# Minibinder substitutions against a Geomicrobium flagellar protein

The starting design is an 87-residue helical minibinder that lies against a flagellar protein from an unclassified Geomicrobium, possibly a single domain of that protein. All structures here are models, and the effects on binding are computed estimates that no experiment has tested.

Target sequence: MSVVNELANAFEQLEQRHLYLLELAERKTEEIKQANVKAIQEVVKFEREQVKEVRRLERDRQQMTARVMKEFVPHEPSDVPMSEWVNKLPDEEQSLLTQRSSTLLAAIERLKERNELNQELLSDSLAVVQSTLQMIQPDEEAIAYAPAGSSAKGKNDYQRYSAFDSKA

Starting binder sequence: MSILKLVAKILTKIVKILALIFIVKSEYQGEDEYEEEEDEIALSELFELASILKELVEDGSSSEESAIELAQEIVKKLSKFLKKLKQ

Modelled complex:
């Protein structure tokens, strides 16, 4: 089996793991919306397992890259990106590696976009929690922690409405 | 007692949301083992206190003053935990 085919297989295995991580990230989106703690714990556990496999496969991919370079571009420095030497391979090998690396990069980008969405949802949820918690005890915090600057409060009109409603 | 039932329901939901955020952020931020264990203990206490408050309010057998004191303690601990999460 050619060393180029081994590298192409390494790209494919990495892509499949990233597509599975994308599926897990999509599940995480739904469980964040539903605040399902037990389901999130399960998703995170599976995510952790897949990240370990991605790290192992990336080490394998790096070794296969070095072998391909030694066979086909032995004078290129080992740290050169594939985009700078792949065009020096025969056309069939160049096409195979370019296709496989391109589909892997697309999967990585999709995963990155979904992870960014999930982070935004968590940030929104945290803001809601903070606002809700402040509604429960805004006066208690102000009273208990009244530093030297508290006399220049500059309270807006919303606070006076709540004090006025206490009389019925 | 209906106001305390609403507060207990809200605090239970807040604890669930904070637990979910903690679980996801711990995976991405790579917090060290020592600090993560303290946060897990604090969160477990919040779940327990919220559960106790929910039972006190739903059972109706305990004094309203006891339920109010527990709710205030839960809010104080939640505020402290929330500040830590925002770091």
């Amino acid at each position: 089996m050619s060393v180029v085919n081994e590298l192409a297989n390494a790209f494919e295995q990495l892509e499949q793991r990233h597509l599975y991580l994308l599926e897990l990230a999509e599940r995480k989106t739904e469980e964040i919306k539903q605040a399902n703690v037990k389901a999130i714990q399960e998703v995170v556990k599976f995510e952790r397992e897949q990240v370990k496999e991605v790290r192992r496969l990336e080490r394998d991919r790096q070794q296969m890259t070095a072998r391909v370079m030694k066979e086909f571009v032995p004078h290129e420095p080992s740290d050169v990106p594939m985009s700078e030497w792949v065009n020096k391979l025969p056309d069939e090998e160049q096409s195979l590696l370019t296709q496989r690396s391109s589909t892997l990069l697309a999967a990585i980008e999709r995963l990155k976009e979904r992870n960014e969405l999930n982070q935004e949802l968590l940030s929104d949820s945290l803001a809601v929690v903070q606002s809700t918690l402040q509604m429960i005890q805004p006066d208690e915090e102000a009273i208990a922690y009244a530093p030297a600057g508290s006399s220049a409060k500059g309270k807006n009109d919303y606070q006076r409405y709540s004090a006025f409603d206490s009389k019925a | 007692m209906s106001i305390l039932k609403l507060v207990a329901k809200i605090l239970t939901k807040i604890v669930k949301i904070l637990a979910l955020i903690f679980i996801v952020k711990s995976e991405y931020q790579g917090e060290d083992e020592y600090e993560e264990e303290e946060d897990e203990i604090a969160l477990s206490e919040l779940f327990e206190l919220a559960s106790i408050l929910k039972e006190l309010v739903e059972d109706g057998s305990s004094s309203e003053e006891s339920a109010i004191e527990l709710a205030q303690e839960i809010v104080k601990k939640l505020s402290k935990f929330l500040k830590k999460l925002k770091q």

Binder helix 1 makes most of the contacts. Its Ile14, Ile17, Leu18 and Ile21 cover the target stretch from Ser125 to Leu133, while Ala19, Leu20, Ile23 and Val24 meet a hydrophobic patch around target Val37 and Ile40. Binder Glu27 forms a salt bridge with target Arg48, and helix 3 rests against target Leu126, Gln130, Leu133 and Gln137. Each design below adds substitutions to the running best, initially this starting binder.

## p.Val75Glu/p.Lys86His

Predicted outcome for p.Val75Glu/p.Lys86His: loss of affinity. In helix 3, Val75 lies against target Leu133 and Gln137, and Lys86 hydrogen-bonds to target Gln130. The variant cannot be placed reliably, so its contacts are unknown. A charge beside leucine may be costly, and histidine has less reach than lysine. The starting binder is kept.

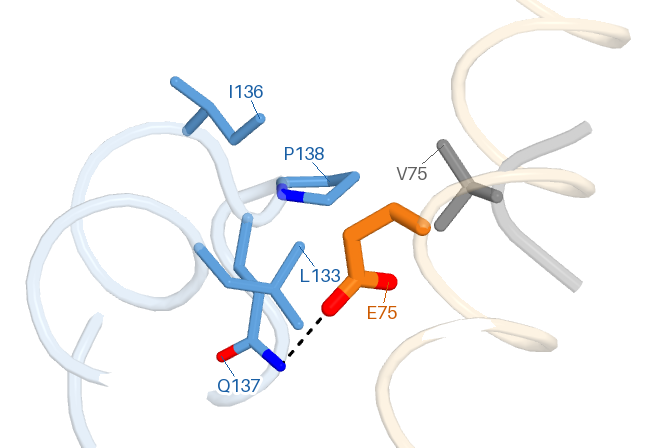
The p.Val75Glu site near target Leu133 and Gln137, with the old side chain gray, the new one orange and target residues blue. Dashes in these pictures mark polar contacts in a single prediction; the text follows the consensus of the predictions, so the two can differ.

## p.Ile21Trp/p.Glu27Gly/p.Tyr28Lys

Once p.Ile21Trp/p.Glu27Gly/p.Tyr28Lys is introduced, the modeled interaction weakens sharply. These helix 1 positions originally touch target Ser125 and Leu126 (Ile21), Val44 and Arg48 (Glu27), and Gln119 (Tyr28). No dependable pose emerges. Tryptophan may be too bulky, while glycine removes the salt bridge and tends to loosen helices. The set is dropped.

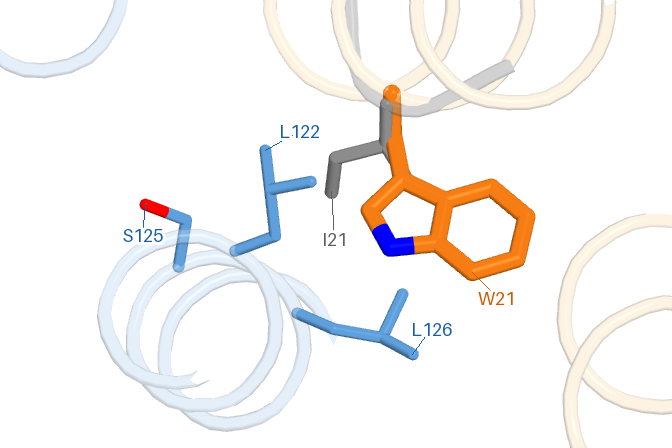
The p.Ile21Trp variant overlaid on the earlier pose, beside target Leu122, Ser125 and Leu126.

## p.Ile21Arg/p.Tyr28Ile/p.Val75Thr

In terms of binding the target, p.Ile21Arg/p.Tyr28Ile/p.Val75Thr presumably makes the binder far inferior to the running best. Again the pose is uncertain. Arginine brings charge to the position facing target Leu126, isoleucine replaces the ring at target Gln119, and threonine adds polarity near target Leu133. Any of these could contribute, and none is kept.

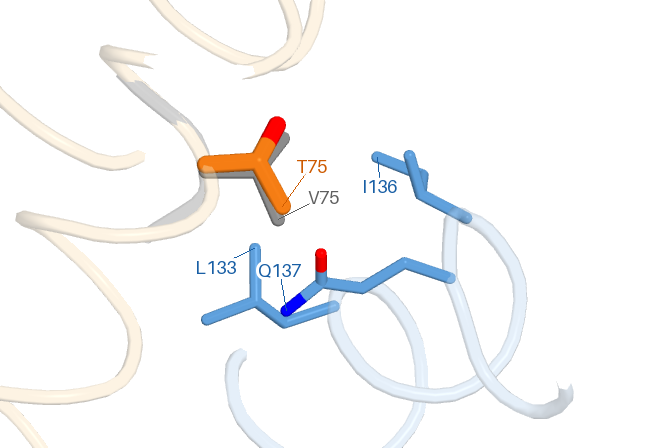
The p.Val75Thr variant overlaid on the earlier pose, beside target Leu133, Ile136 and Gln137.

## p.Ser51Ala/p.Ser79Lys/p.Leu82Ala

Predicted outcome for p.Ser51Ala/p.Ser79Lys/p.Leu82Ala: a large gain of affinity. In helix 3, Ser79 only grazes target Leu133, whereas Lys79 packs against it, probably through its long aliphatic stem. Ala82 gives up most of leucine's contact with target Leu126 and Gln130, and binder Lys86 loses its hydrogen bond. Position 51, in helix 2, has no lasting target contact, though alanine may stabilize that helix. The contributions cannot be separated, and all three enter the running best.

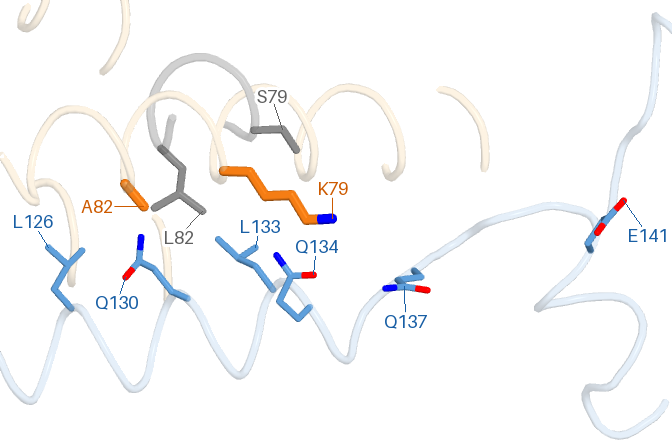
The p.Leu82Ala and p.Ser79Lys sites, with target Leu126, Gln130, Leu133 and Gln137.

## p.Leu18Ile/p.Glu64Asp/p.Glu65His

Once p.Leu18Ile/p.Glu64Asp/p.Glu65His is introduced, the predicted interaction persists essentially unaltered. Ile18 meets target Val129 as its isomer leucine does, and helix 3 positions 64 and 65 stay clear of the target. The running best stands.

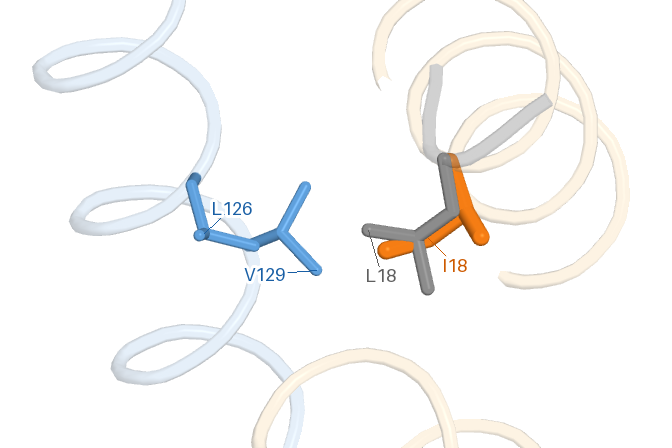
The p.Leu18Ile site, with target Leu126 and Val129.

## p.Ile17Glu/p.Ile21Val/p.Glu69Asp

With p.Ile17Glu/p.Ile21Val/p.Glu69Asp, the binder is presumably inferior to the running best. Glu17 still touches target Val129 but brings a carboxylate to a nonpolar surface. The shorter Val21 loses target Ser125 and Leu126 and only brushes Leu122, while position 69 makes no steady contact. New helix 3 contacts with target Phe164 and Gln137 apparently fail to compensate, and the set is discarded.

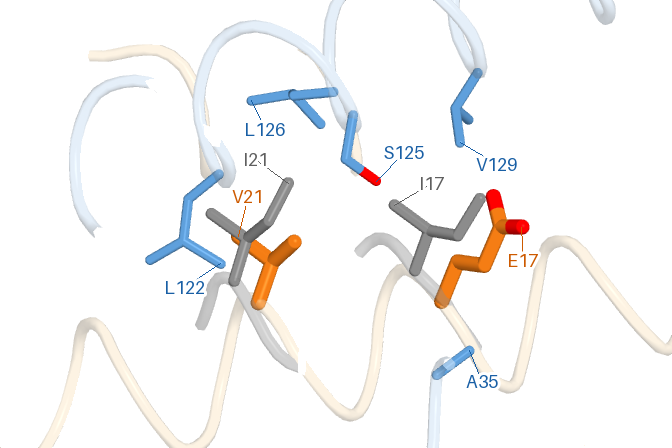
The p.Ile17Glu and p.Ile21Val sites, with target Leu122, Ser125, Leu126 and Val129.

## p.Thr12Trp/p.Leu20Val

Predicted outcome for p.Thr12Trp/p.Leu20Val: gain of affinity. Val20 retains leucine's contacts with target Ile32, Ala35 and Ile40 and adds Val37, which binder Lys16 now also reaches. The smaller side chain may let helix 1 settle into this patch. Position 12 has no steady target contact, but an indirect effect of tryptophan cannot be excluded. Both substitutions are carried forward.

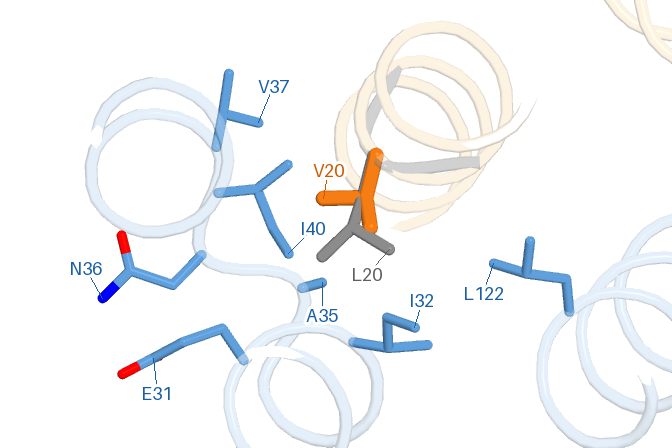
The p.Leu20Val site, with target Ile32, Ala35, Val37 and Ile40.

## p.Leu6Ile/p.Lys54Asn

Once p.Leu6Ile/p.Lys54Asn is introduced, the computed interaction stays about as strong, although the pose shifts. Neither position 6 in helix 1 nor position 54 in helix 2 holds a target contact before or after. Neither change is adopted.

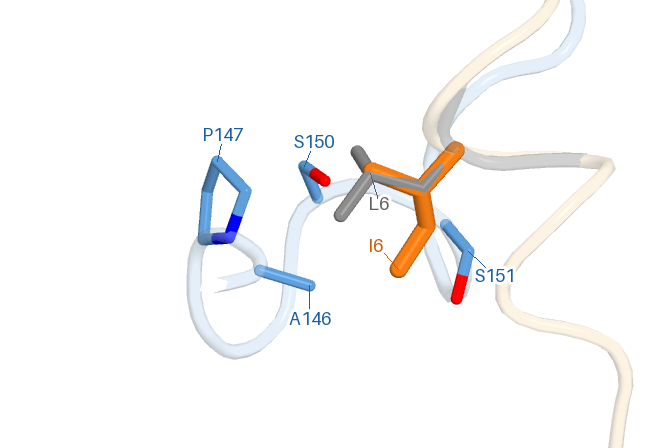
The p.Leu6Ile site near target Ala146, Pro147 and Ser150, with the old binder overlaid on the new pose.

## p.Leu6Ile/p.Val24Ile

For target binding, p.Leu6Ile/p.Val24Ile presumably leaves the binder on par with the running best. Position 6 remains out of contact. Ile24 keeps valine's contacts with target Lys28, Ile40 and Leu122 and adds Ile32, but the pose moves and binder Ile21 loses target Leu122. The extra carbon seems to trade one contact for another, and the running best is retained.

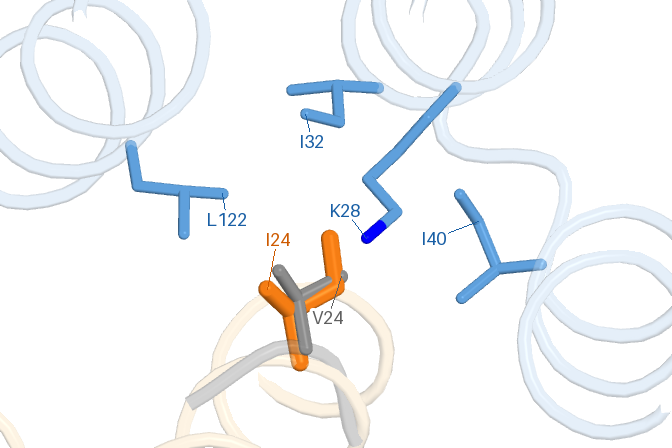
The p.Val24Ile site, with target Lys28, Ile32, Ile40 and Leu122.

## p.Ile3Val/p.Leu18Val/p.Lys79Gln

Predicted outcome for p.Ile3Val/p.Leu18Val/p.Lys79Gln: no appreciable change in affinity. Position 3 stays marginal, and Val18 nearly loses target Val129. Gln79 preserves packing on target Leu133 and hydrogen-bonds to the backbone of Gln137, so a positive charge seems unnecessary there. In the shifted pose, helix 3 gains may offset lost helix 1 contacts with target Val37 and Gln119. Nothing is carried forward.

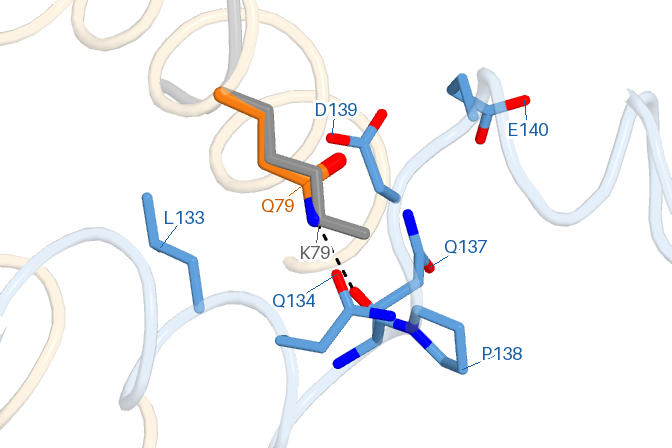
The p.Lys79Gln site near target Leu133 and Gln137, with the old binder overlaid on the new pose.

## p.Val7Phe/p.Leu78Tyr

Once p.Val7Phe/p.Leu78Tyr is introduced, the modeled interaction holds at about the same strength. Position 7 stays off the target, and Tyr78 rests on target Leu133 as leucine does, suggesting room for a ring. As the pose shifts, binder Val75 gains target Leu133 while binder Ile68 leaves target Ile143. The running best is unchanged.

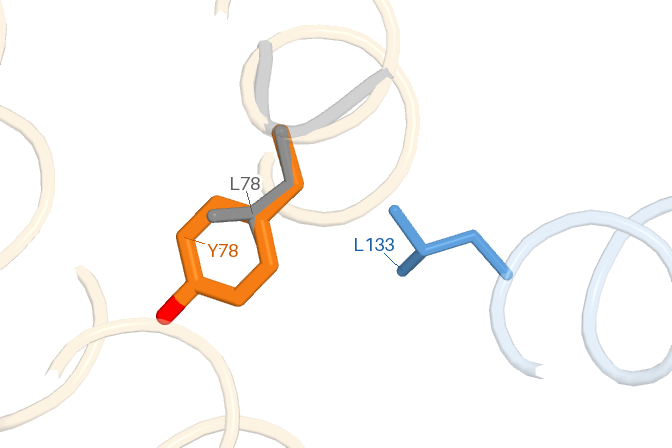
The p.Leu78Tyr site near target Leu133, with the old binder overlaid on the new pose.

## p.Phe47Tyr/p.Lys79Pro/p.Lys86Arg

In binding terms, p.Phe47Tyr/p.Lys79Pro/p.Lys86Arg presumably makes the binder far inferior to the running best. The contacts do not explain this: in a shifted pose, Tyr47 engages target Val37 more fully, Pro79 still touches target Leu133, and Arg86 adds a hydrogen bond to target Gln130. Proline is the likely cause, since it lacks the backbone NH needed to continue helix 3. The set is rejected.

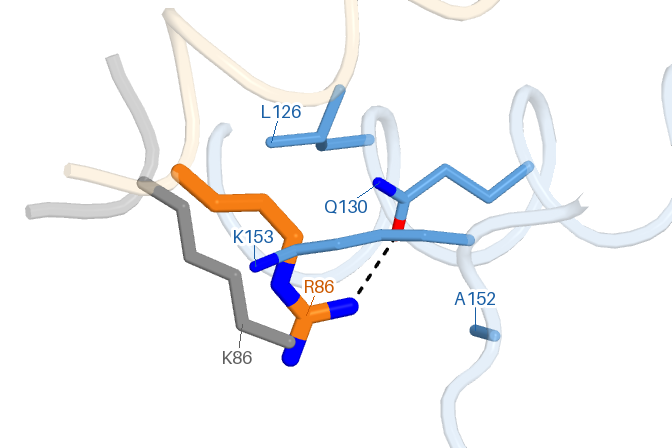
The p.Lys86Arg site, with target Leu126 and Gln130.

## p.Leu4Phe/p.Tyr28Phe/p.Glu64Asp

Predicted outcome for p.Leu4Phe/p.Tyr28Phe/p.Glu64Asp: essentially unchanged affinity. The pose shifts, but Phe28 meets target Gln119 as tyrosine does, so the hydroxyl appears dispensable. Position 4 loses a faint touch on target Ile143, and position 64 remains out of contact. The running best stays.

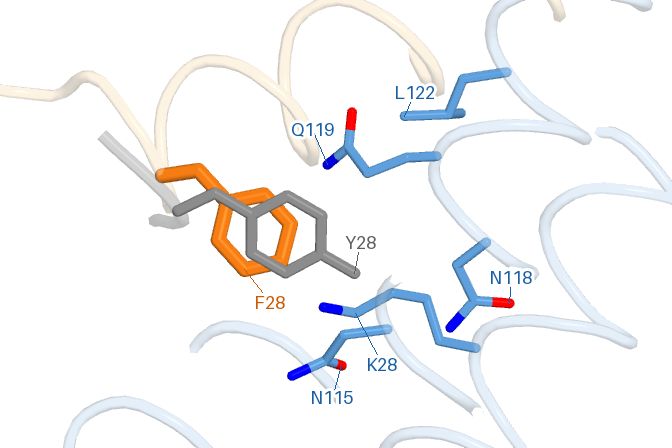
The p.Tyr28Phe site, with target Asn115, Gln119 and Leu122.

## p.Leu6Met/p.Ile10Gly/p.Leu11Asp

Once p.Leu6Met/p.Ile10Gly/p.Leu11Asp is introduced, the predicted interaction weakens greatly. Gly10 loses isoleucine's contact with target Phe164, Asp11 loses leucine's light touch on target Leu133 and Ile136, and position 6 still makes none. The binder shifts, and its Ile14 leaves target Val129. Adjacent glycine and aspartate plausibly destabilize helix 1 as well as removing nonpolar surface. All three are dropped.

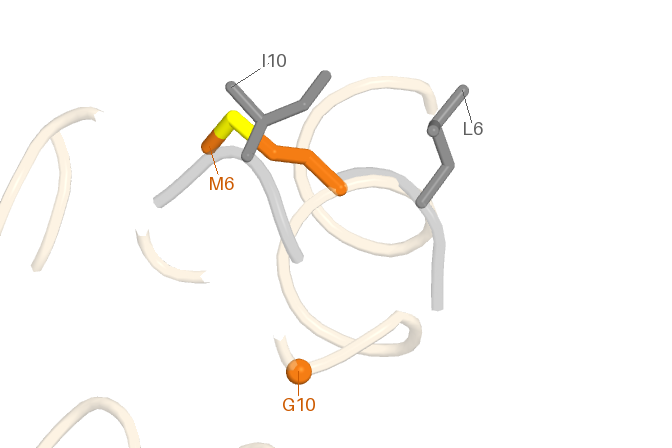
The p.Ile10Gly and p.Leu6Met sites, with the old binder overlaid on the new pose and no target residue near enough to draw.

## p.Ile3Phe/p.Ile10Leu/p.Glu27Lys

With p.Ile3Phe/p.Ile10Leu/p.Glu27Lys, the binder is presumably on par with the running best. In a shifted pose, Phe3 reaches target Pro138, and Leu10 trades target Phe164 for Thr132 and Ile136. Lys27 exchanges the salt bridge to target Arg48 for one to target Glu47, though it sits near the like-charged target Lys28. This mixed surface seems to offer a partner for either charge. The set is not adopted.

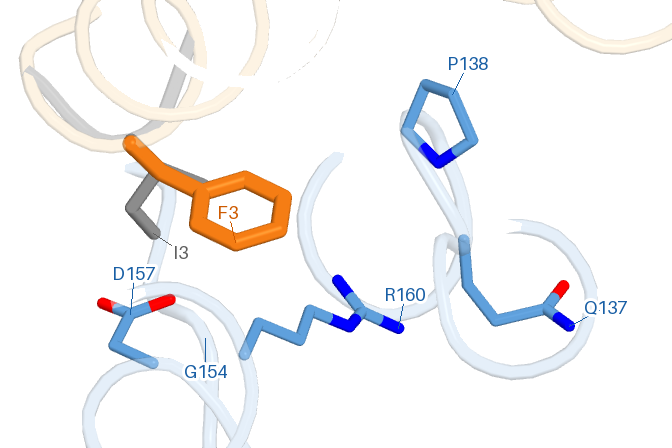
The p.Ile3Phe site near target Gln137 and Pro138, with the old binder overlaid on the new pose.

## p.Ile14Val/p.Glu27Asp/p.Leu78Ile

Predicted outcome for p.Ile14Val/p.Glu27Asp/p.Leu78Ile: loss of affinity. Val14 keeps target Val129 but no longer reaches Thr132 or Leu133. Asp27 retains the bridge to target Arg48 yet lies near the negative target Glu47, while Ile78 stays on target Leu133. The shifted binder also loses contacts at target Val37, Leu126 and Ile143. Thinner packing and repulsion may both contribute, and the running best remains.

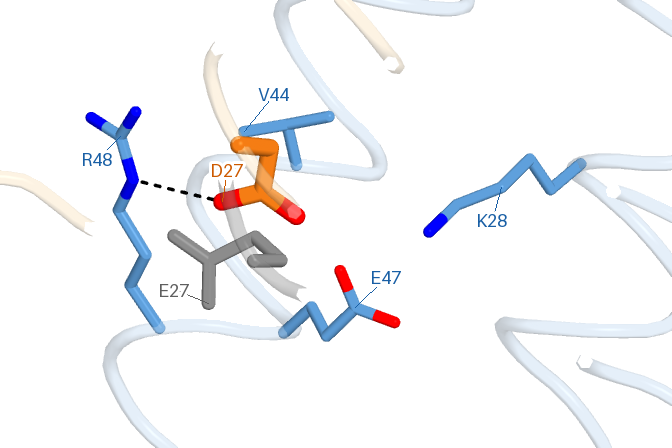
The p.Glu27Asp site, with target Val44, Glu47 and Arg48.

## p.Leu6Ala/p.Ile23Ser/p.Val24Ser

Once p.Leu6Ala/p.Ile23Ser/p.Val24Ser is introduced, the computed interaction weakens severely. Ile23 covers target Ile40, Gln41 and Val44, and Val24 covers target Lys28, Ile40 and Leu122. With serines, the binder adopts a different pose: Ser23 grazes target Arg48, and Ser24 touches target Val44 and hydrogen-bonds to Glu47. Position 6 remains out of contact, so the loss of hydrophobic packing around target Ile40 is the probable cause. The set is discarded.

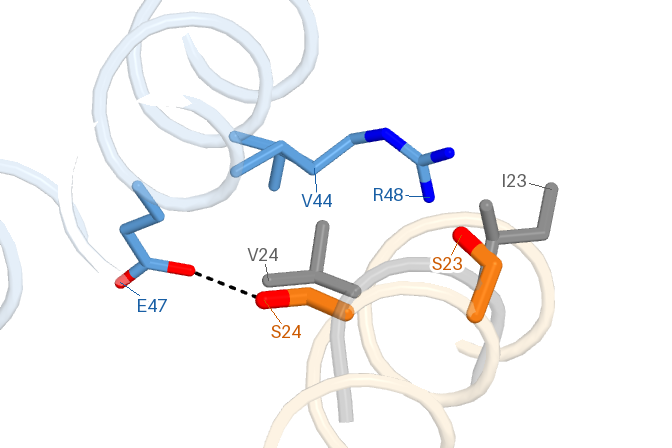
The p.Val24Ser and p.Ile23Ser sites near target Val44, Glu47 and Arg48, with the old binder overlaid on the new pose.

## The overall best and what the predictions favor

The overall best carries p.Thr12Trp/p.Leu20Val/p.Ser51Ala/p.Ser79Lys/p.Leu82Ala. It has a confidently modeled interface and is predicted to bind far better than the starting design.

Final binder sequence: MSILKLVAKILWKIVKILAVIFIVKSEYQGEDEYEEEEDEIALSELFELAAILKELVEDGSSSEESAIELAQEIVKKLKKFAKKLKQ

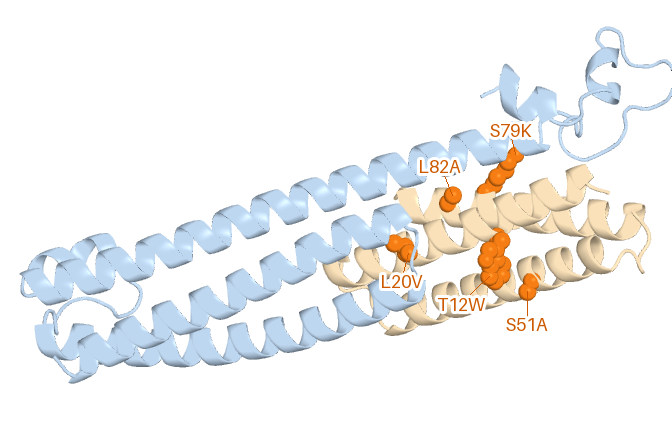
The whole final complex, with the target pale blue, the binder pale orange and the side chains that differ from the start as orange spheres.

The predictions favor a continuous aliphatic face on binder helix 1. Isoleucines at 14, 17 and 21 cover target Leu122 to Leu133, while Val20, Ile23 and valine or isoleucine at 24 fit around target Ile40. At the edges, the models accept a nonpolar residue at binder position 10, a long charged one at 27 and an aromatic ring at 28. On helix 3, they favor leucine or tyrosine at 78 and lysine or glutamine at 79 against target Leu133, with alanine at 82.

Because substitutions come in groups, individual preferences remain inferences. The predictions disfavor sets that put charged or small polar residues on the hydrophobic face, shorten Ile14, replace Ile21, or introduce glycine or proline within the contacting helices.